# Mutating a nanobody against a bacterial acylphosphatase

Target, bacterial acylphosphatase: MKRLEAKAFGIVQGVFYRAFARRHARTLGITGTVRNLEDGSVEVIAEGDPALLIEFLGKLKEGSFFSKVQNIQAEYKESTGGFSGFNIEG

Starting nanobody (numbered sequentially, like the target): EVQLVESGGGLVQTGGSLRLSCTASGSISSFDQLGWYRQVPGTQYELVAGILSDGTAKYEDSVKGRFTISRDNAKNTLYLQMNSLKPEDTGMYYCAGDSVGAPGISWGQGTQVTVSS

The two are predicted to dock like this:
Amino acid sequence: MKRLEAKAFGIVQGVFYRAFARRHARTLGITGTVRNLEDGSVEVIAEGDPALLIEFLGKLKEGSFFSKVQNIQAEYKESTGGFSGFNIEG
Amino acid sequence: EVQLVESGGGLVQTGGSLRLSCTASGSISSFDQLGWYRQVPGTQYELVAGILSDGTAKYEDSVKGRFTISRDNAKNTLYLQMNSLKPEDTGMYYCAGDSVGAPGISWGQGTQVTVSS
Repeated sequence: MKRLEAKAFGIVQGVFYRAFARRHARTLGITGTVRNLEDGSVEVIAEGDPALLIEFLGKLKEGSFFSKVQNIQAEYKESTGGFSGFNIEG
Repeated sequence: EVQLVESGGGLVQTGGSLRLSCTASGSISSFDQLGWYRQVPGTQYELVAGILSDGTAKYEDSVKGRFTISRDNAKNTLYLQMNSLKPEDTGMYYCAGDSVGAPGISWGQGTQVTVSS
């Protein structure tokens, strides 16, 4: 189990991007959180199987209907096991 | 906190039409995007149609040409006109709103649409 910490930049707030992220994470069985940051970016913290996290990152790069993802900063770390689902937290 | 309330659902025959309404307790113009989601029991919510504050609309492929999303800021209401309804359109329909900087997505409680064959 690994931990993906990602930050998406571009037109990503106010366009249902967080709902998009939650839907795909739940489909893949990934736990974690997604939230808006004050700088206009979206933070995603995701824990799960490494192969599924790679797939999930691909979905985050595609984005929702009206989103325009310009860049994603991503880091992989050891899983904390601290999540019971995938939720929007800000 | 803006509350969203849907209405206009019901039972309709295949080929029929329904118009859903979503009324907000605050101003719908505060949302950067509004949308309609639907859920068949036991499945995840699927975005059916979205509309930006400038009126630009997009639709899920399965409803293009049959559904029209619109907004009336003066009446504080979001609409979904559903024509040529199919049994596959059956589900609970929710209006939703998102905005830059919002702590969460605003969701209504839903209105049931049932399309009989």

All structures and binding outcomes here were predicted by computation, and none was measured.

## A57T

The nanobody's Ala57, in CDR2, only grazed target Phe66. For A57T, predicted binding deteriorated sharply relative to the starting design, which remained the baseline. The model could not place the mutant reliably. A branched side chain may have crowded this part of CDR2, but the slight original contact does not explain so large a loss.

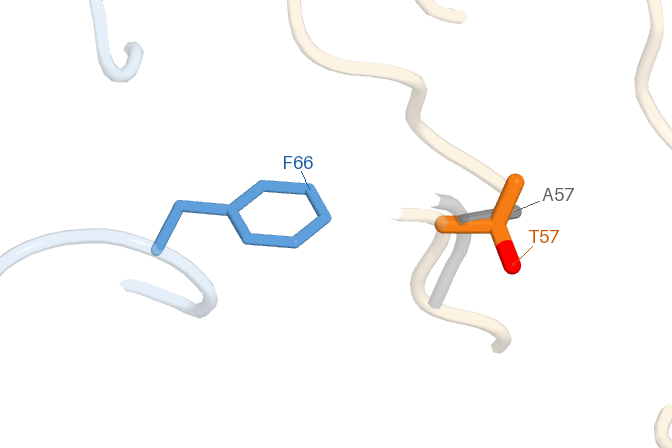
A57T near target Phe66, laid onto the baseline pose, with the old side chain gray, the new one orange and the target blue. Here and below, any dashes link polar atoms that lie close in one sampled model; the discussion ignores those that don't recur across predictions.

## D98L+G101P

In CDR3, Asp98 lay against target Gly14 and Phe16, hydrogen-bonded to the backbone of Val15 and Phe16, and formed a salt bridge with Arg18. The nanobody's Gly101 made a backbone hydrogen bond to target Gln13. Owing to D98L+G101P, the modelled complex weakened greatly, and no trustworthy pose emerged. Leucine cannot replace a carboxylate's polar bonds, and proline restricts the backbone, so either could have been responsible.

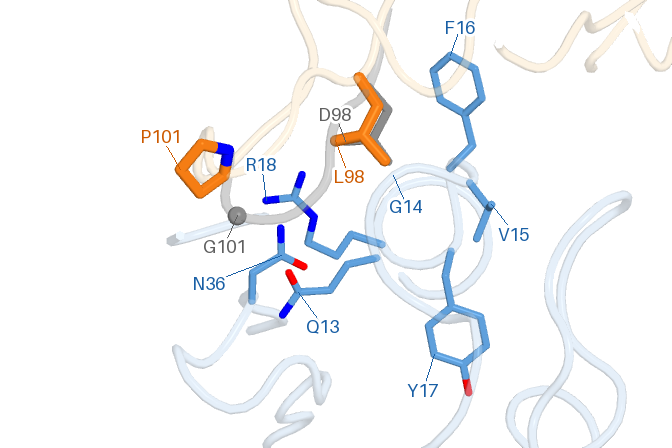
D98L+G101P laid onto the baseline pose, near target Gln13 through Arg18 and Asn36.

## L34D+K58L

Leu34 in CDR1 brushed target Phe16. Lys58 in CDR2 rested against target Phe65 and Phe66 and hydrogen-bonded to the Phe65 backbone. Where L34D+K58L was made, predicted affinity fell steeply, leaving the binding mode uncertain. Leucine lacks lysine's hydrogen-bonding tip, while aspartate may have put a charge into a largely buried spot.

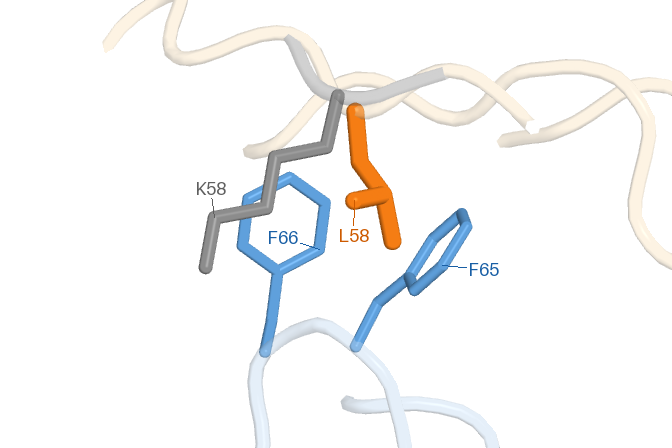
K58L laid onto the baseline pose beside target Phe65 and Phe66.

## D98E+P103V

This candidate lengthened CDR3's Asp98, the partner of target Arg18, and replaced Pro103, whose backbone hydrogen-bonded to that of target Gly90. Predicted binding deteriorated against the baseline, with no dependable pose. Glutamate kept the charge but may have overshot the target's backbone groups. Losing proline's rigidity could also have contributed.

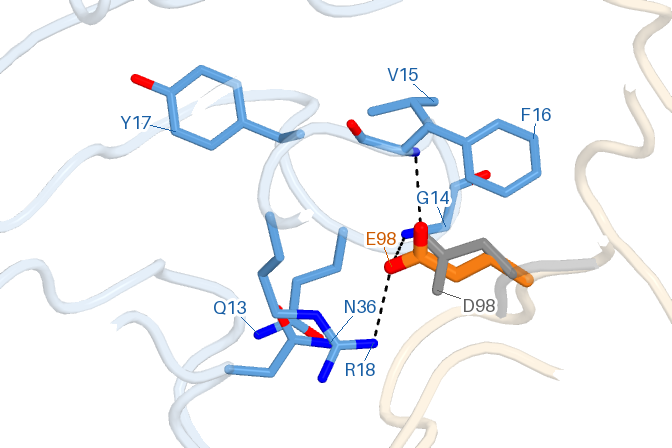
D98E with target Gln13 through Arg18 and Asn36.

## G50E+G104A

Both nanobody glycines made marginal contacts, Gly50 in CDR2 with target Phe66 and Gly104 in CDR3 with target Arg18. Owing to G50E+G104A, the predicted complex weakened severely and its geometry was unresolved. Glutamate would be a poor neighbor for aromatic rings, and either glycine may have provided space or a backbone shape that other residues cannot.

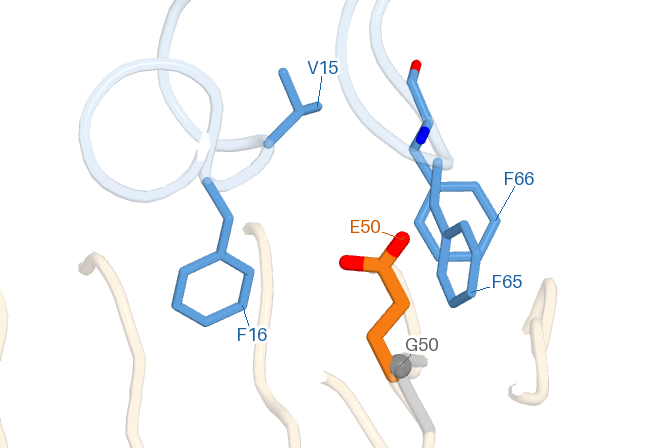
G50E laid onto the baseline pose near target Val15, Phe16, Phe65 and Phe66.

## L52I+G97P

CDR2's Leu52 leaned on target Phe66, and CDR3's Gly97 just reached target Phe16. With L52I+G97P, computed affinity dropped heavily, and the nanobody found no convincing placement. Isoleucine is a modest change in shape, so I would suspect proline of distorting the backbone next to the nanobody's Asp98, but the mutations were not separated.

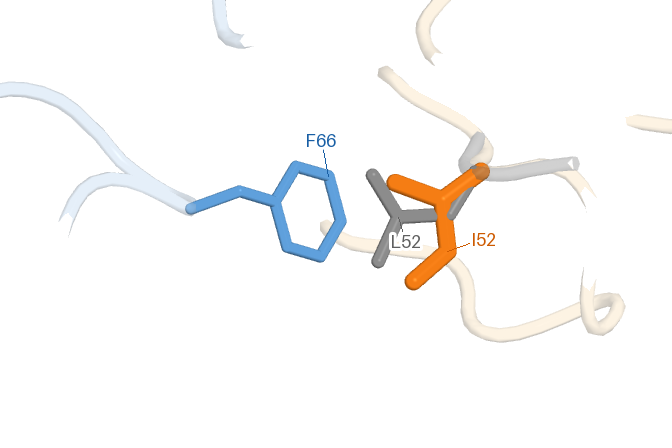
L52I laid onto the baseline pose beside target Phe66.

## G101V

Here CDR3's Gly101, with its backbone hydrogen bond to target Gln13, was changed alone. For G101V, predicted binding deteriorated relative to the baseline, and the pose was too uncertain to read contacts from. Valine branches right next to the backbone, which may have disfavored the turn that the loop took here.

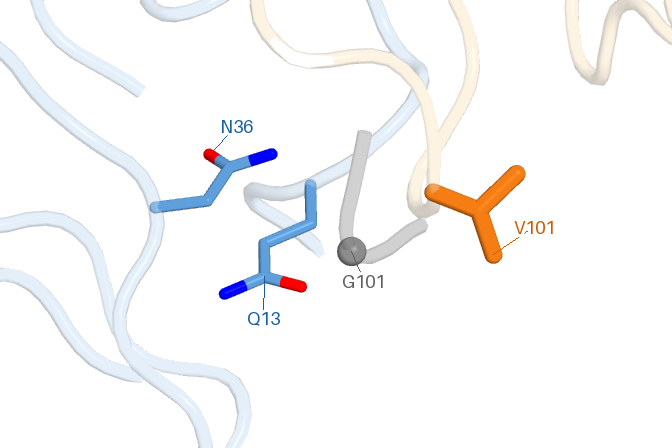
G101V with target Gln13 and Asn36.

## G101R

The same nanobody glycine, bonded to target Gln13, became arginine. With G101R, the modelled complex stayed about as strong as before, and the baseline was kept. Arg101 made no consistent target contact. The nanobody also lost Gln44's packing against target Arg23 and Ala102's backbone bond to target Asn36. Since arginine was tolerated and valine was not, branching near the backbone probably mattered more than size.

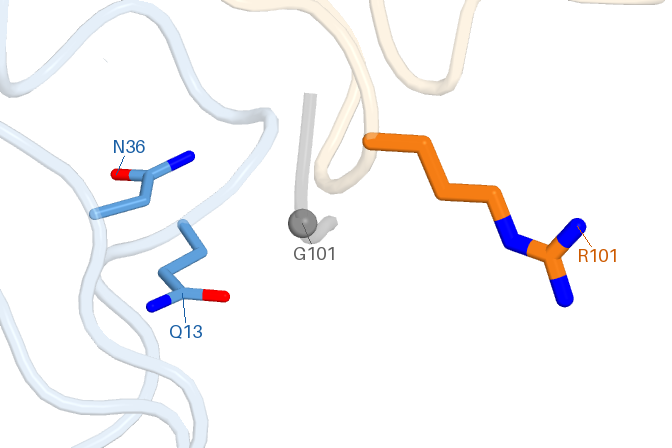
G101R with target Gln13 and Asn36.

## G50R+K58V

In CDR2, Gly50 skimmed target Phe66, while Lys58 lay along target Phe65 and Phe66 and bonded to the Phe65 backbone. Where G50R+K58V was made, expected affinity plunged, without a credible pose. Both charges had now fared badly at position 50, which suggested a shortage of room, although valine also removed lysine's reach and hydrogen bond.

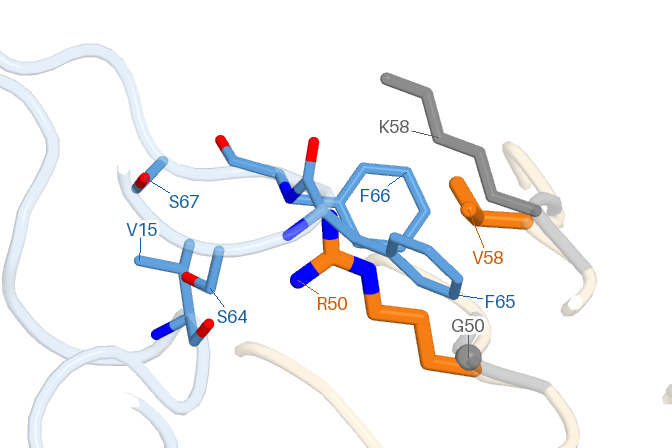
G50R+K58V laid onto the baseline pose near target Val15 and Ser64 through Ser67.

## D98V+A102D

CDR3's Asp98 held target Arg18 and the backbone of Val15 and Phe16. The nanobody's Ala102 hydrogen-bonded through its backbone to target Arg18 and Asn36. For D98V+A102D, predicted binding deteriorated drastically, and no pose could be trusted. An acid elsewhere in the loop apparently could not stand in for Asp98, whose position likely mattered as much as its charge.

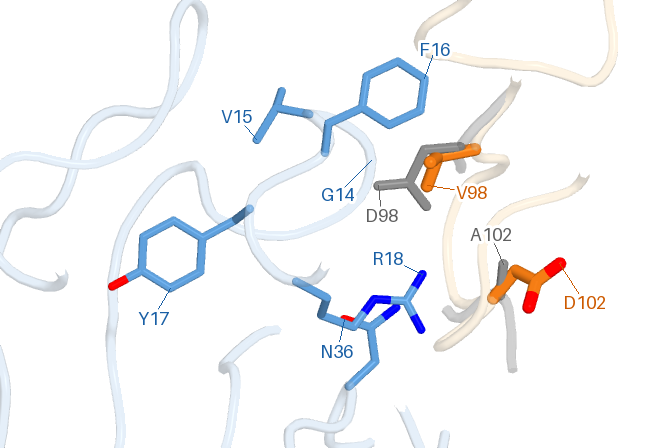
D98V+A102D laid onto the baseline pose near target Gly14 through Arg18 and Asn36.

## Q33F+G104E

Gln33 in CDR1 nestled among target Val15, Phe16 and Phe66, and Gly104 in CDR3 lightly met target Arg18. Owing to Q33F+G104E, the predicted complex weakened, with its arrangement left in doubt. Phenylalanine matched the hydrophobic surroundings but may have been too bulky. Glutamate could equally have disturbed CDR3.

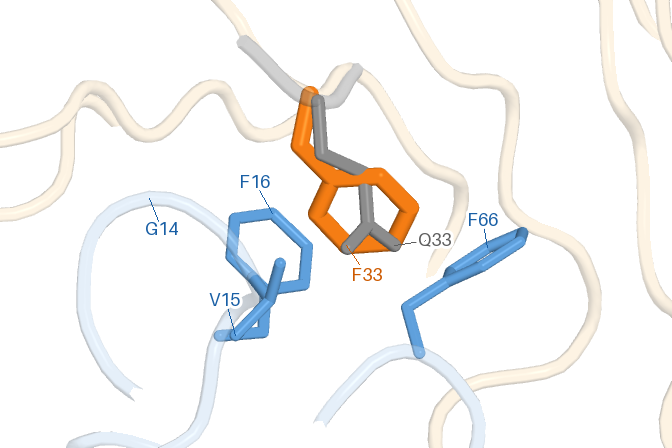
Q33F with target Gly14, Val15, Phe16 and Phe66.

## L34Q+S99I

CDR1's Leu34 had a glancing contact with target Phe16, as did CDR3's Ser99 with target Gly14, Arg18 and Asn36. Where L34Q+S99I was made, predicted affinity slipped, and the model settled on no reliable pose. Such faint contacts explain little. The cost may have been internal, from a polar residue in the nanobody's core or a bulky one in its loop.

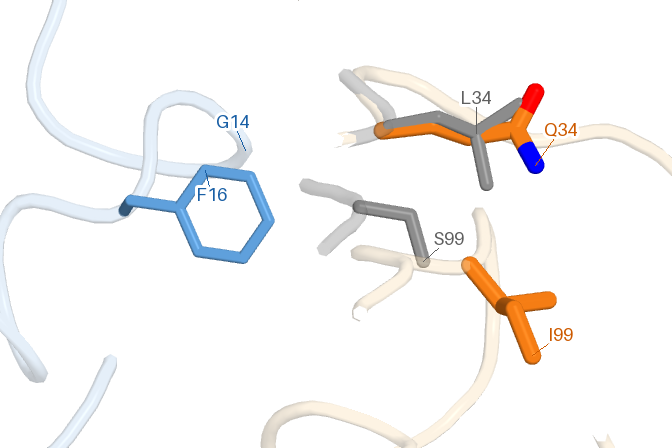
L34Q+S99I laid onto the baseline pose near target Gly14 and Phe16.

## D32S+V100P

Asp32 in CDR1 sat against target Gly14, and Val100 in CDR3 against target Gln13. For D32S+V100P, predicted binding improved, and this candidate became the baseline. Ser32 hydrogen-bonded to the backbone of target Gly14, while Pro100 contacted both Gln13 and Gly14. A small hydroxyl plausibly suited that exposed backbone, and proline may have stiffened CDR3 in a useful shape. Their separate shares were unknown.

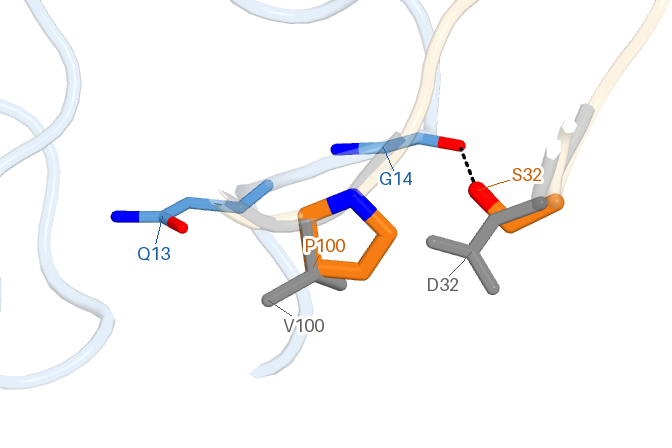
D32S+V100P with target Gln13 and Gly14.

## A102S+P103N

These CDR3 residues bound through their backbones, Ala102 to target Arg18 and Asn36, and Pro103 to target Gly90. Owing to A102S+P103N, the modelled complex strengthened, and both mutations joined the baseline. The backbone bonds survived, and Ser102 added a side-chain hydrogen bond to target Arg18. That bond was a plausible source of the gain, though Asn103 may have helped too.

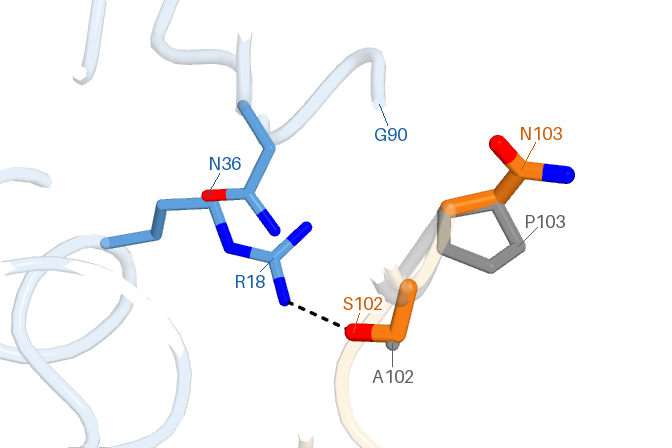
A102S+P103N with target Arg18, Asn36 and Gly90.

## Q33V

CDR1's Gln33, lying against target Val15, Phe16 and Phe66, was now changed alone. Where Q33V was made, predicted affinity climbed, and the mutation was carried forward. Val33 touched the same residues, although the nanobody's Ile105 lost a contact with target Ala19. A compact nonpolar side chain probably fitted this hydrophobic patch better than a polar amide. The earlier phenylalanine candidate hinted at a size limit.

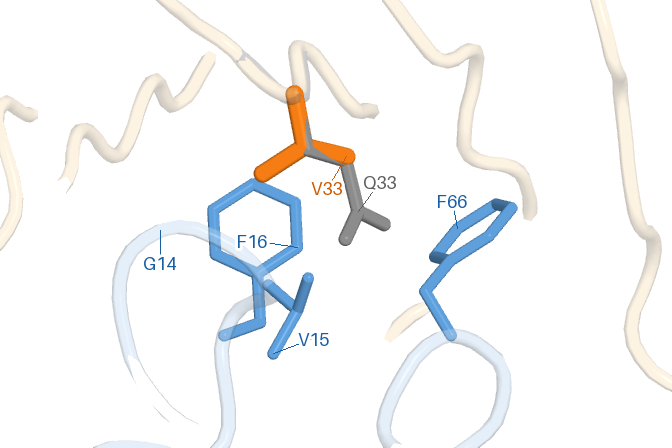
Q33V with target Gly14, Val15, Phe16 and Phe66.

## D98G+P100N

In CDR3, Asp98 bonded to target Arg18 and the backbone of Val15 and Phe16, and Pro100 covered target Gln13 and Gly14. For D98G+P100N, predicted binding deteriorated greatly against the baseline, and no well-defined pose remained. Removing the carboxylate and loosening the loop could both have hurt. Every candidate lacking Asp98 had lost ground, though each carried a second mutation.

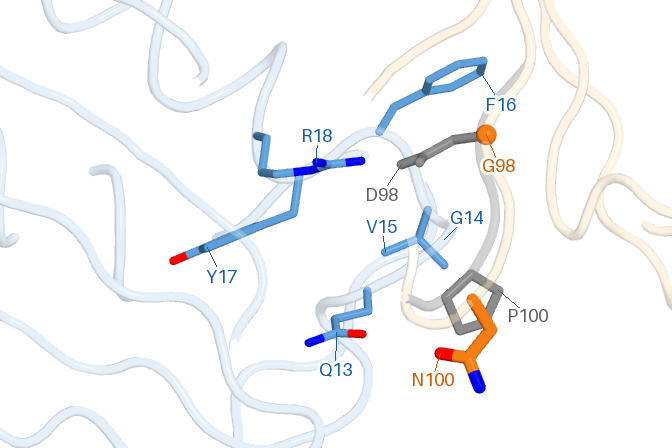
D98G+P100N laid onto the baseline pose near target Gln13 through Arg18.

## G50F+N103D

CDR2's Gly50 was in faint contact with target Phe66, and CDR3's Asn103 shared a backbone hydrogen bond with target Gly90. Owing to G50F+N103D, the predicted complex weakened sharply.

Asp103 kept that bond, Phe50 reached target Phe16, Phe65 and Phe66, and the nanobody's Thr56 gained contact with Phe66. However, nanobody Lys58 lost its bond to the target's Phe65 backbone, Leu47 its contact with target Phe16, and Gln44 its packing against target Arg23. The new ring may have wedged its neighbors aside, or aspartate may have been repelled by the target's C-terminus at Gly90.

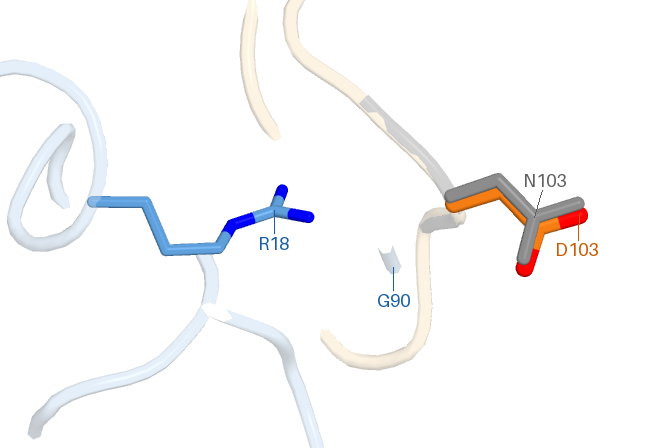
N103D with target Arg18 and Gly90.

## S32D+V33Q

This candidate restored the original CDR1 residues. Ser32 had hydrogen-bonded to the backbone of target Gly14, and Val33 had contacted target Val15, Phe16 and Phe66. Where S32D+V33Q was made, predicted affinity fell far below the baseline.

Asp32 touched target Gly14 without a hydrogen bond. Gln33 kept the hydrophobic contacts and gained a backbone bond to Gly14, while the nanobody's Leu47 lost contact with target Phe16. The result agreed with valine's benefit at position 33, and its size suggested that Ser32 also helped.

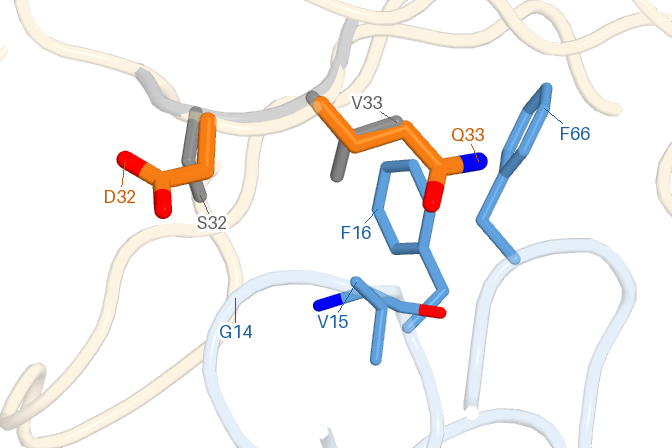
S32D+V33Q with target Gly14, Val15, Phe16 and Phe66.

## What the predictions favor for this target

The best design carried D32S+Q33V+V100P+A102S+P103N. It had a confidently modelled interface and was predicted to bind far better than the start.

Final nanobody: EVQLVESGGGLVQTGGSLRLSCTASGSISSFSVLGWYRQVPGTQYELVAGILSDGTAKYEDSVKGRFTISRDNAKNTLYLQMNSLKPEDTGMYYCAGDSPGSNGISWGQGTQVTVSS

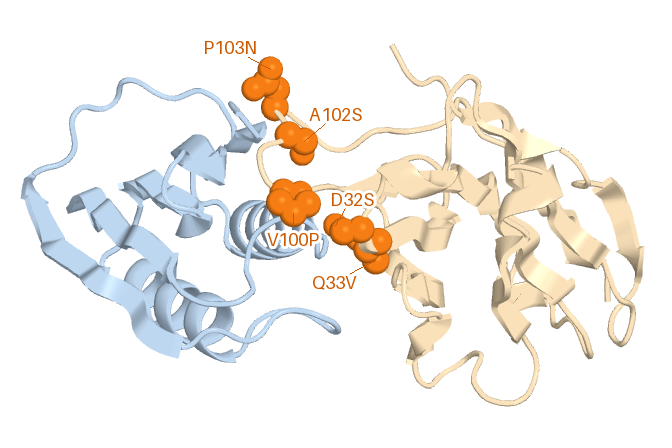
The final complex, with the target pale blue, the nanobody pale orange and the side chains that differ from the start as orange spheres.

At the target's Gln13 to Arg18 segment, the predictions favored short, precisely placed polar groups. The nanobody's Asp98 bound the backbone of Val15 and Phe16 along with Arg18, Ser32 bound the Gly14 backbone, and Ser102 added a bond to Arg18. Pro100 lay over target Gln13 and Gly14, and the backbone of nanobody residues 101 to 103 reached target Gln13, Arg18, Asn36 and Gly90.

At the target's hydrophobic patch of Val15, Phe16, Phe65 and Phe66, they favored a compact nonpolar residue at nanobody position 33, where valine was the only gain traced to a single mutation. The nanobody's Tyr37, Leu47, Leu52, Ala96 and Ile105 filled out this surface, and Lys58 supplied both packing and a bond to the target's Phe65 backbone. Framework Gln44 hydrogen-bonded to the target helix at Arg23 and Thr27, and Glu46 formed a salt bridge with Arg23, though neither nanobody residue was varied.

The predictions argued against threonine at nanobody position 57 and valine at 101, each tested alone. Less directly, because the mutations came in pairs, they argued against replacing Asp98 or Lys58, making Leu34 polar, or changing Gly50, Gly97 or Gly104. They favored small changes that refined existing contacts, and a residue that scarcely touched the target was often not a free place to add bulk.